Fitting a nanobody to a helix-turn-helix protein

A tryptophan stands out at one site on this helix-turn-helix protein from Bacillales, set in a helix alongside both greasy and acidic side chains. Our binder is a 126-residue nanobody. Everything said here about structures and binding comes from computation, and none of it has been measured.

The target sequence is: MELVKRNWLAELRNDIGLTQEAVAKMAKIERSTYTKAENGYPVRVKTAKSIASVLGVNWTLFFDNNCDLKGQRDVVNHN

The starting nanobody is: QVQLVESGGGLVQAGGSLRLSCAASGNISSIRLVGWYRQTPGSQRELVATIVISSNSNAGNTNYVDSVKGRFTISGDNAKNTVYLQMSSLKPEDTAVYYCNLINYYGGYARYDRYWGQGTQVTVSS

Backbone model:
């Protein structure tokens, strides 16, 4: 069974301007642990909280099978 | 919509200090990520520091890039909707336009809008 990637996580990280290594360092986890999180592997609650703290999101998103960050709005509509 | 206004830039000697301010107005969410970025001519904006701010008592998680750790401090004042970057031990390589960025998170879900300020010049002379 192919894992479902957490594309919302990668998109947010890129919008903030961080590399996977930078997020991992800030979250005090191994880079490989972070890469697995983006690739849809199971994450421990402690790991999810650490990453969420860096990115400013709710850690429960790592456990929500229907999460979708693609609802970002056009800046014109929010200026 | 959200408006961001940076201030506090200027000319300072190496070793000196400046405090930048980013005042936010408009529809500010209860959870937001505020970052300071800097840019030199011909380069992309680079992240300097971030702070996660919540209207709850859990606000204030901060992160810094290595080049500024121990010299720069990011902090917030929720009453004024303002974020500060206290810069000390400034070096000529810190010379840049500094931009404030705000990501508004909504509803406890990972929906967000992103806003930029106009920037403030910091010049550090040797």

Numbering runs sequentially along each chain and follows no antibody scheme. At the start, the binder's framework meets target Ile16, Leu18, Lys25, Met26 and Ser53, while its CDR3 loop reaches target Leu12, Asp15, Leu55 to Val57, and Arg73. Each trial makes one substitution in the best design so far and is judged against that design.

Problem: Binder Gly108, in CDR3, just grazes target Asn58. Is G108Y expected to increase affinity?

Solution: No, a large decrease is expected, and the variant has no reliable pose. Glycine allows backbone turns that other residues resist, so a bulky tyrosine may distort the loop.

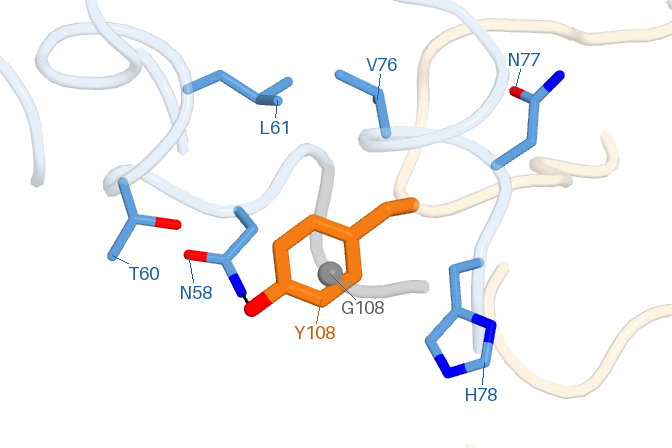
G108Y near target Asn58, Thr60 and Leu61, with the old residue gray, the new one orange and the target blue. Dashes in these pictures mark polar contacts in a single prediction; a bond that most other predictions lack is treated as absent in the text.

Problem: Binder Tyr115, at the end of CDR3, has no lasting contact with the target. Would dropping Y115A from the panel mean missing a better binder?

Solution: No, predicted binding declines, and the pose becomes uncertain. No lost contact accounts for this, though the ring may support the nanobody's own loop.

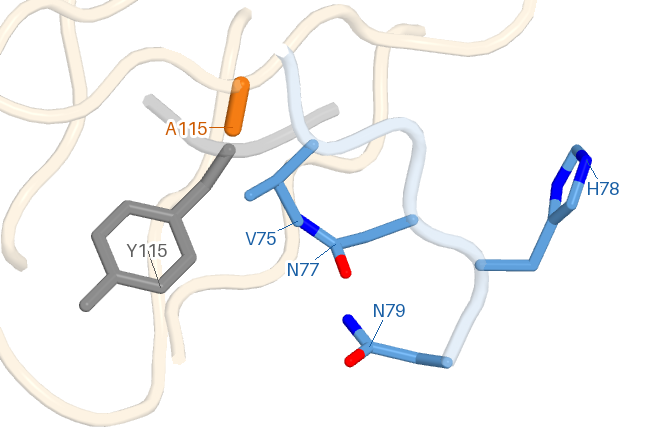
Y115A near target Val75, Asn77 and Asn79.

Problem: Binder Tyr106, in CDR3, only brushes target Arg73. Does Y106Q confer improved recognition of the target?

Solution: Yes, predicted recognition improves, and Y106Q is carried forward. The glutamine makes no persistent target contact, but binder Leu33 in CDR1 now packs against target Leu55. Shedding a little-used ring may let the neighbouring loops settle closer.

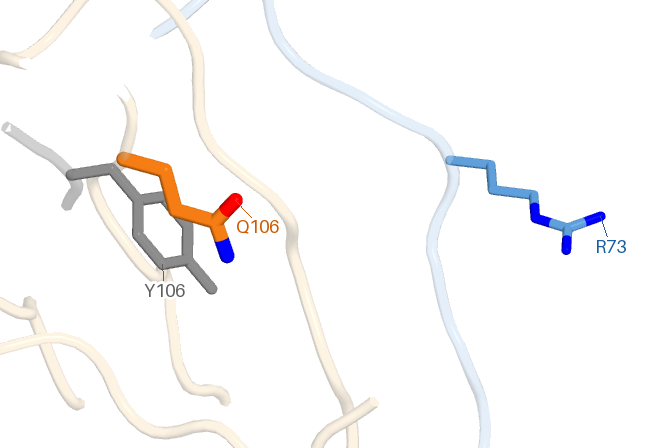
Y106Q near target Arg73.

Problem: Binder Tyr112, in CDR3, rests against target Leu12, Asp15 and Leu69 and hydrogen bonds to Asp15. Does Y112I weaken or strengthen the association?

Solution: It weakens the predicted association greatly, leaving no dependable pose. Isoleucine is hydrophobic, but it lacks both the flat ring and the hydroxyl that probably suit this partly greasy, partly acidic patch.

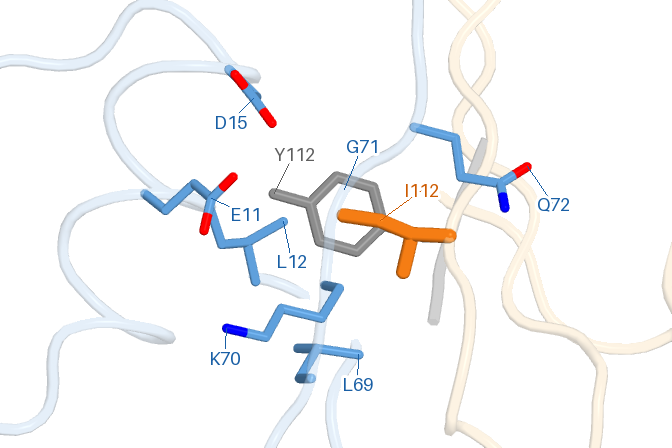
Y112I laid onto the earlier design's pose, near target Leu12, Asp15 and Leu69.

Problem: Binder Ala110, in CDR3, lightly touches target Asp68 and Leu69. Does A110P reduce binding?

Solution: No, it increases predicted binding, and A110P joins Y106Q in the best design so far. The proline nestles against target Trp8, Leu61 and Cys67. Its compact, nonpolar ring is a natural partner for a tryptophan, and it may also stiffen the loop in a useful shape.

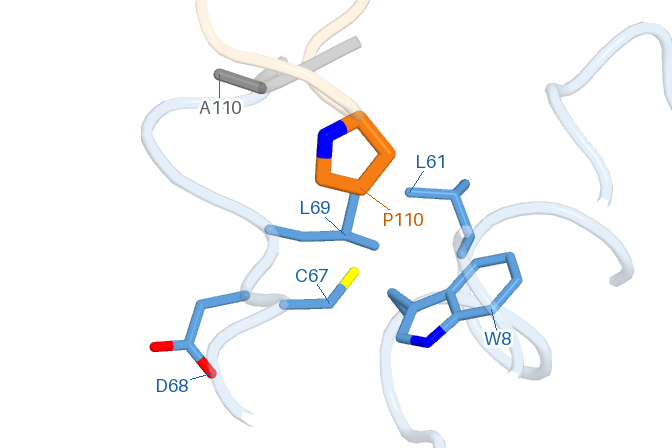
A110P among target Trp8, Leu61, Cys67, Asp68 and Leu69.

Problem: Binder Arg114, in CDR3, lies against target Asp15, forming a salt bridge with its side chain and a hydrogen bond with its backbone. How does binding shift, if at all, with R114S?

Solution: Predicted binding shifts far downward. Serine hardly reaches Asp15, and the pose moves: binder Tyr112 gains a hydrogen bond to the backbone of target Glu11, while binder Pro110 leaves target Cys67. The arginine's length and positive charge seem to anchor the loop.

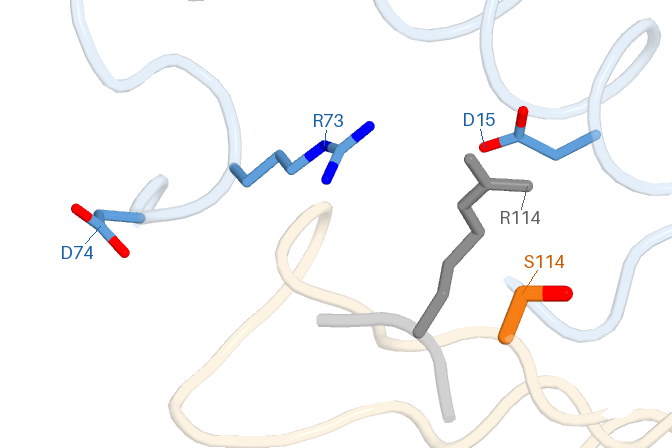
R114S near target Asp15, Arg73 and Asp74.

Problem: In the best design so far, binder Tyr112 leans on target Leu12 and Asp15 and hydrogen bonds to the latter. Is Y112Q expected to increase affinity?

Solution: No, a steep decrease is expected, with no convincing pose. Glutamine can donate a hydrogen bond, but its flexible chain is probably a poor replacement for a rigid ring holding a hydroxyl in place.

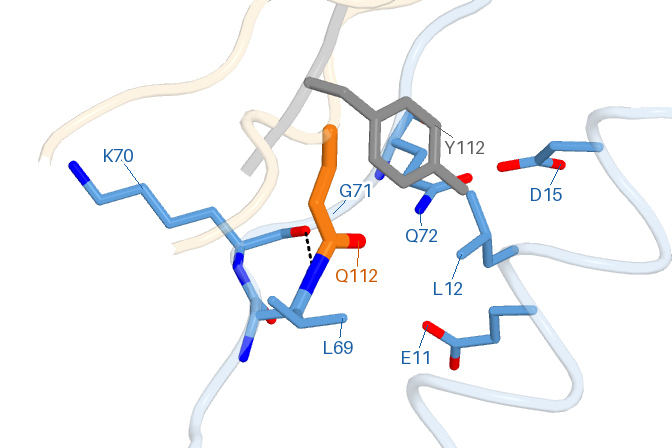
Y112Q near target Glu11, Leu12 and Asp15.

Problem: Phenylalanine would keep the ring that binder Tyr112 sets against target Leu12 and Asp15, without the hydroxyl. Would dropping Y112F from the panel mean missing a better binder?

Solution: No, predicted binding falls sharply, and no trustworthy pose emerges. Since only the hydroxyl is removed, the hydrogen bond to target Asp15 is the likeliest thing missed. The ring alone appears insufficient.

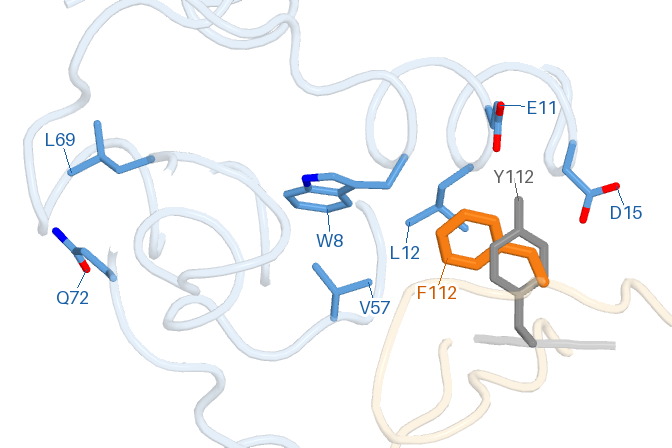
Y112F near target Trp8, Leu12 and Asp15.

Problem: Binder Pro110 sits against target Trp8, Leu61 and Cys67. Does P110M confer improved recognition?

Solution: No, predicted recognition is much worse, and the binder's placement becomes uncertain. Methionine is also nonpolar, but it is longer and floppier. With proline ahead of both alanine and methionine, this spot seems to reward a compact shape and a constrained backbone.

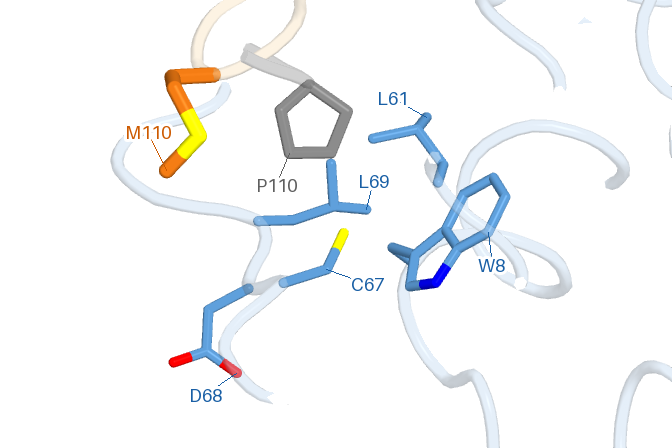
P110M laid onto the earlier design's pose, near target Trp8, Leu61 and Cys67.

Problem: Binder Arg111, in CDR3, makes no consistent contact with the target. Does R111Y weaken or strengthen the association?

Solution: It weakens the predicted association severely. The tyrosine only skims target Leu69, Lys70 and Gln72, and neighbouring binder Tyr112 stops packing against target Asp15. The substitution may disturb the loop next to an important contact.

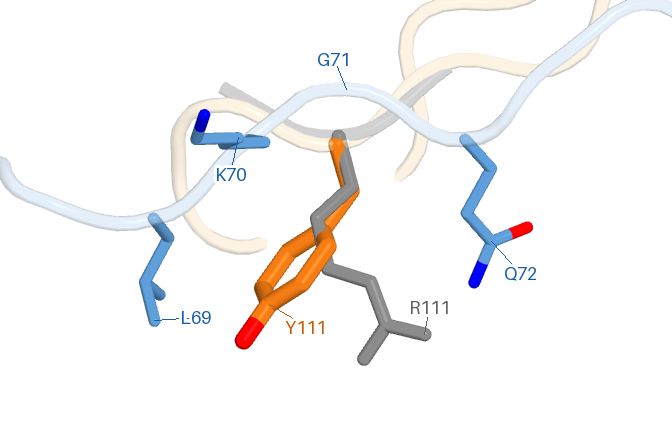
R111Y near target Leu69, Lys70 and Gln72.

Problem: Threonine offers a hydroxyl on a short side chain where binder Tyr112 packs against target Leu12 and hydrogen bonds to Asp15. Does Y112T reduce binding?

Solution: Yes, it reduces predicted binding heavily, and no firm pose is found. This hydroxyl probably sits too near the backbone to reach Asp15, and the ring's packing surface is gone.

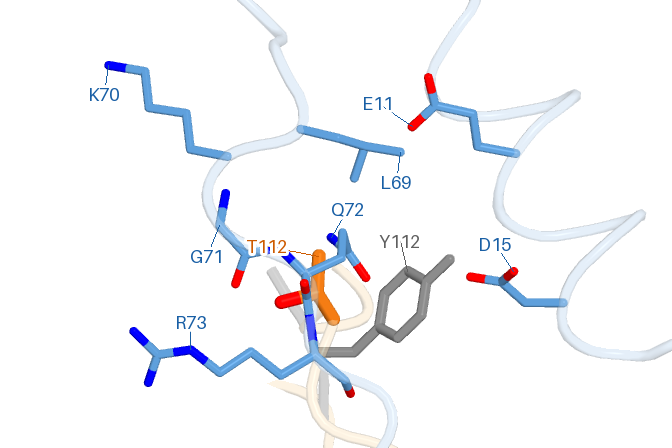
Y112T laid onto the earlier design's pose, near target Glu11, Asp15 and Gln72.

Problem: Asparagine would put a small amide where binder Tyr112 meets target Leu12 and Asp15. How does binding shift, if at all, with Y112N?

Solution: It shifts far downward in the prediction, again without a reliable pose. Taken together, the substitutions at this position suggest that reach, an aromatic face and a hydrogen bond donor are needed at once.

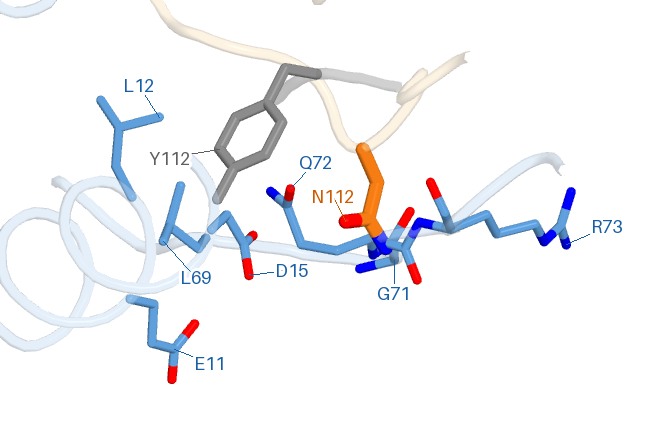
Y112N laid onto the earlier design's pose, near target Leu12, Asp15 and Gln72.

Problem: Binder Tyr115 still has no regular partner on the target. Is Y115I expected to increase affinity?

Solution: No, a decrease is expected. The isoleucine finds no partner either, although binder Ile103 gains contact with target Leu12. The contacts do not explain the loss, but as with alanine, CDR3 may miss the ring's support.

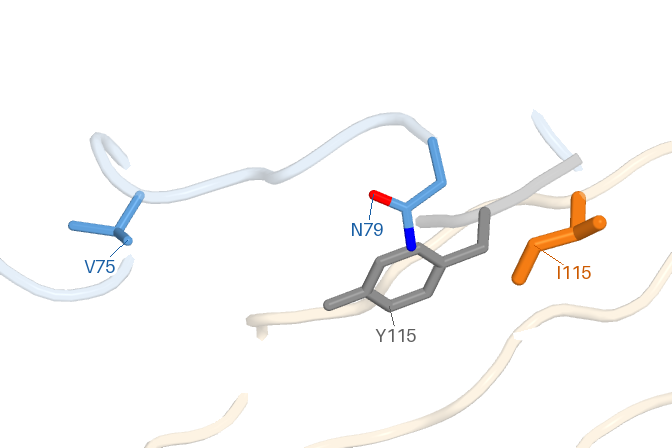
Y115I near target Val75 and Asn79.

Problem: Leucine would replace the charge of binder Arg111, which has no stable hold on the target, with a greasy branch. Would dropping R111L from the panel mean missing a better binder?

Solution: No, predicted binding declines steeply and the pose is unresolved. Both leucine and tyrosine remove a positive charge, so charge or loop shape may matter here, though no direct contact shows why.

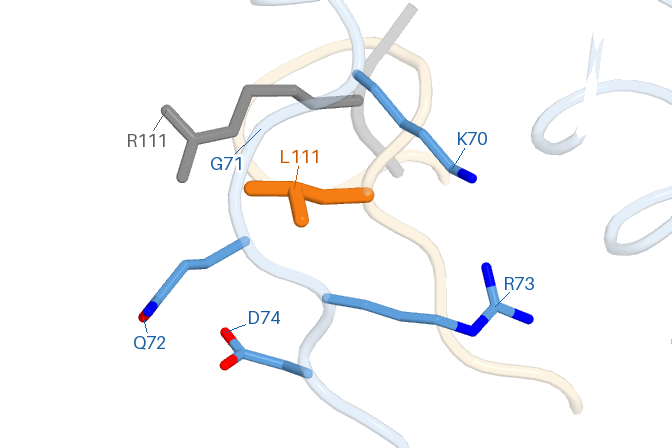
R111L near target Lys70, Gln72 and Asp74.

Problem: Binder Tyr105, in CDR3, covers target Leu12, Gly56 and Val57 and hydrogen bonds to the backbone of Leu55. Does Y105T confer improved recognition?

Solution: No, predicted recognition worsens greatly. Threonine keeps only a glancing contact with Gly56, while target Ile16 loses binder Ile103 and gains binder Leu33. The short side chain probably cannot cover this patch or reach the Leu55 backbone.

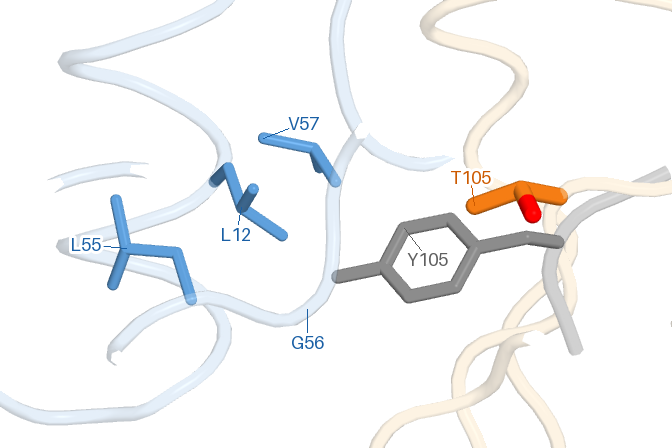
Y105T near target Leu12, Leu55, Gly56 and Val57.

Problem: Glutamate would bring a negative charge to where binder Tyr105 meets target Leu12, Leu55, Gly56 and Val57. Does Y105E weaken or strengthen the association?

Solution: It weakens the predicted association drastically, with no credible pose. Like threonine, glutamate lacks the ring. It also puts a charge against a nonpolar surface and normally cannot donate a hydrogen bond to a backbone carbonyl.

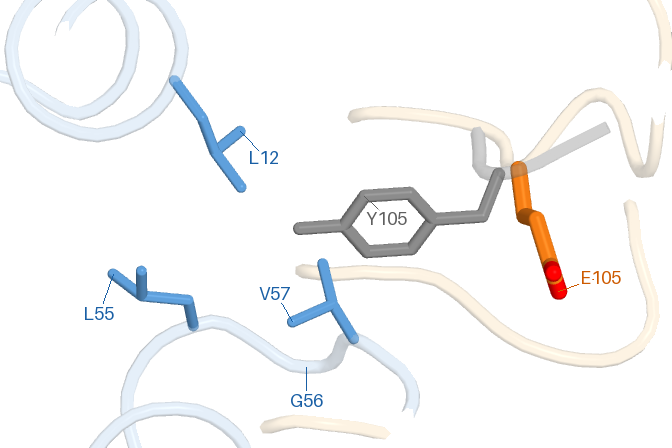
Y105E laid onto the earlier design's pose, near target Leu12, Leu55, Gly56 and Val57.

Problem: Binder Ile103, in CDR3, packs against target Ile16. Does I103R reduce binding?

Solution: Yes, predicted binding is greatly reduced, and the complex has no settled pose. Target Asp15 is nearby, but burying a charge beside target Leu12 and Ile16 probably costs more than any salt bridge could repay.

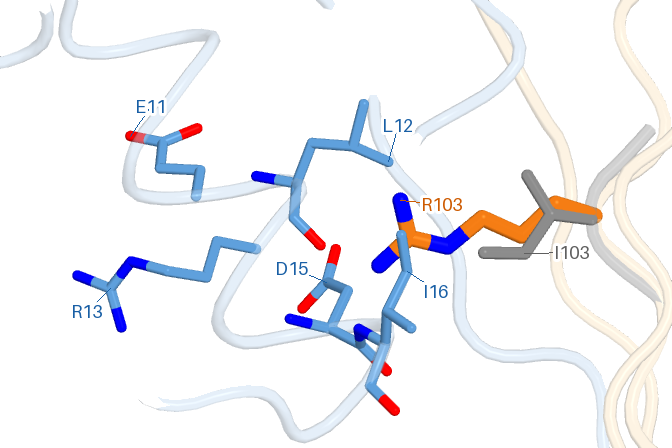
I103R laid onto the earlier design's pose, near target Leu12, Asp15 and Ile16.

Problem: Binder Thr50, in CDR2, makes only slight contact with target Ile16. How does binding shift, if at all, with T50E?

Solution: It shifts far downward in the prediction, and the pose is in doubt. The nearby target residues Ile16, Leu18, Met26 and Val54 are all hydrophobic, so a larger, charged side chain is likely to be crowded and cut off from water.

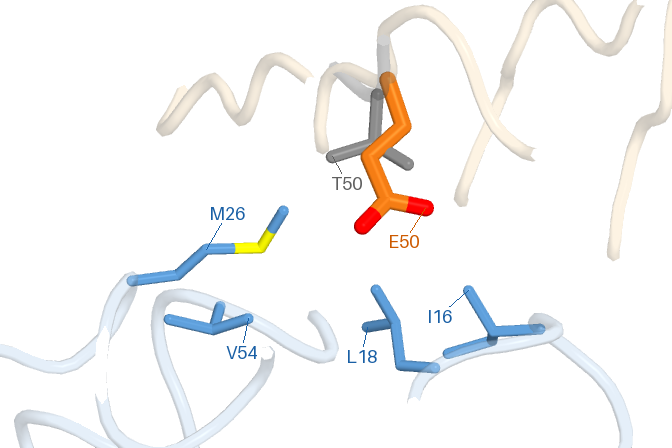
T50E laid onto the earlier design's pose, near target Ile16, Leu18, Met26 and Val54.

Problem: Phenylalanine would put an aromatic ring where binder Ile103 touches target Ile16. Is I103F expected to increase affinity?

Solution: Yes, an increase is expected, and I103F is kept. The ring spans target Leu12, Asp15 and Ile16, and binder Leu33 gains contact with Ile16 too. Set beside the arginine result, this suggests that extra bulk is welcome here when it is nonpolar.

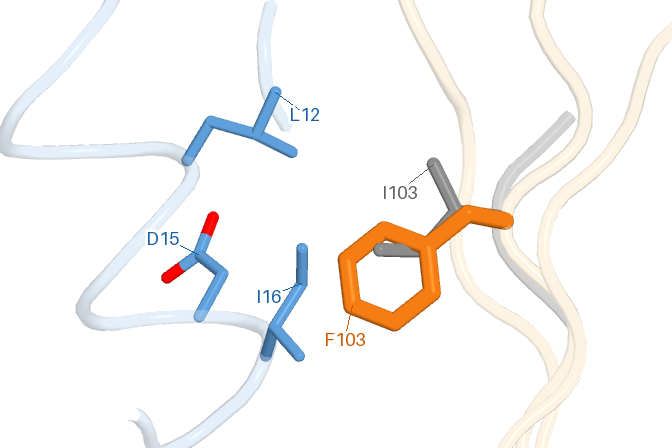
I103F beside target Leu12, Asp15 and Ile16.

The best design overall carries I103F/Y106Q/A110P. It is predicted to bind far better than the starting nanobody, and its modelled interface is a confident one.

Its sequence is: QVQLVESGGGLVQAGGSLRLSCAASGNISSIRLVGWYRQTPGSQRELVATIVISSNSNAGNTNYVDSVKGRFTISGDNAKNTVYLQMSSLKPEDTAVYYCNLFNYQGGYPRYDRYWGQGTQVTVSS

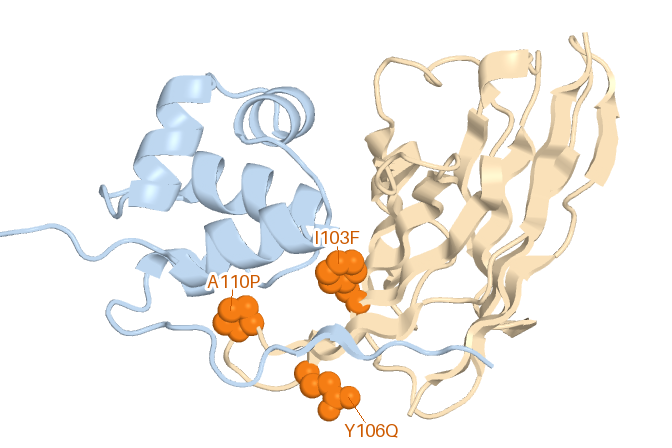
The whole final complex, with the target pale blue, the binder pale orange and the side chains that differ from the start as orange spheres.

So what does this target want? The predictions favor nonpolar cover for its hydrophobic patches: phenylalanine at binder position 103 over target Leu12 and Ile16, and proline at 110 against target Trp8, Leu61 and Cys67. They favor tyrosine at 105, covering target Gly56 and Val57 and bonding to the Leu55 backbone. Target Asp15 is best served by binder Tyr112, hydroxyl included, and by the long, positive Arg114, which in the final model also forms a salt bridge with target Asp74.

Around this core, binder Leu33, Tyr37, Leu47 and Asn63 pack against target Ile16, Leu18, Met26 and Leu55, while binder Asp66 and Asp113 pair with target Lys25 and Arg73. No trial varied these, so their importance is inferred from the model alone.

The predictions argue against charges at binder positions 50, 103 and 105, shorter side chains at 105, 112 and 114, and bulk at 108 and 110. They also counsel care with residues that look idle: Tyr106 gives way profitably to glutamine, but Arg111 and Tyr115 are favored over every replacement tried, despite having no lasting target contact.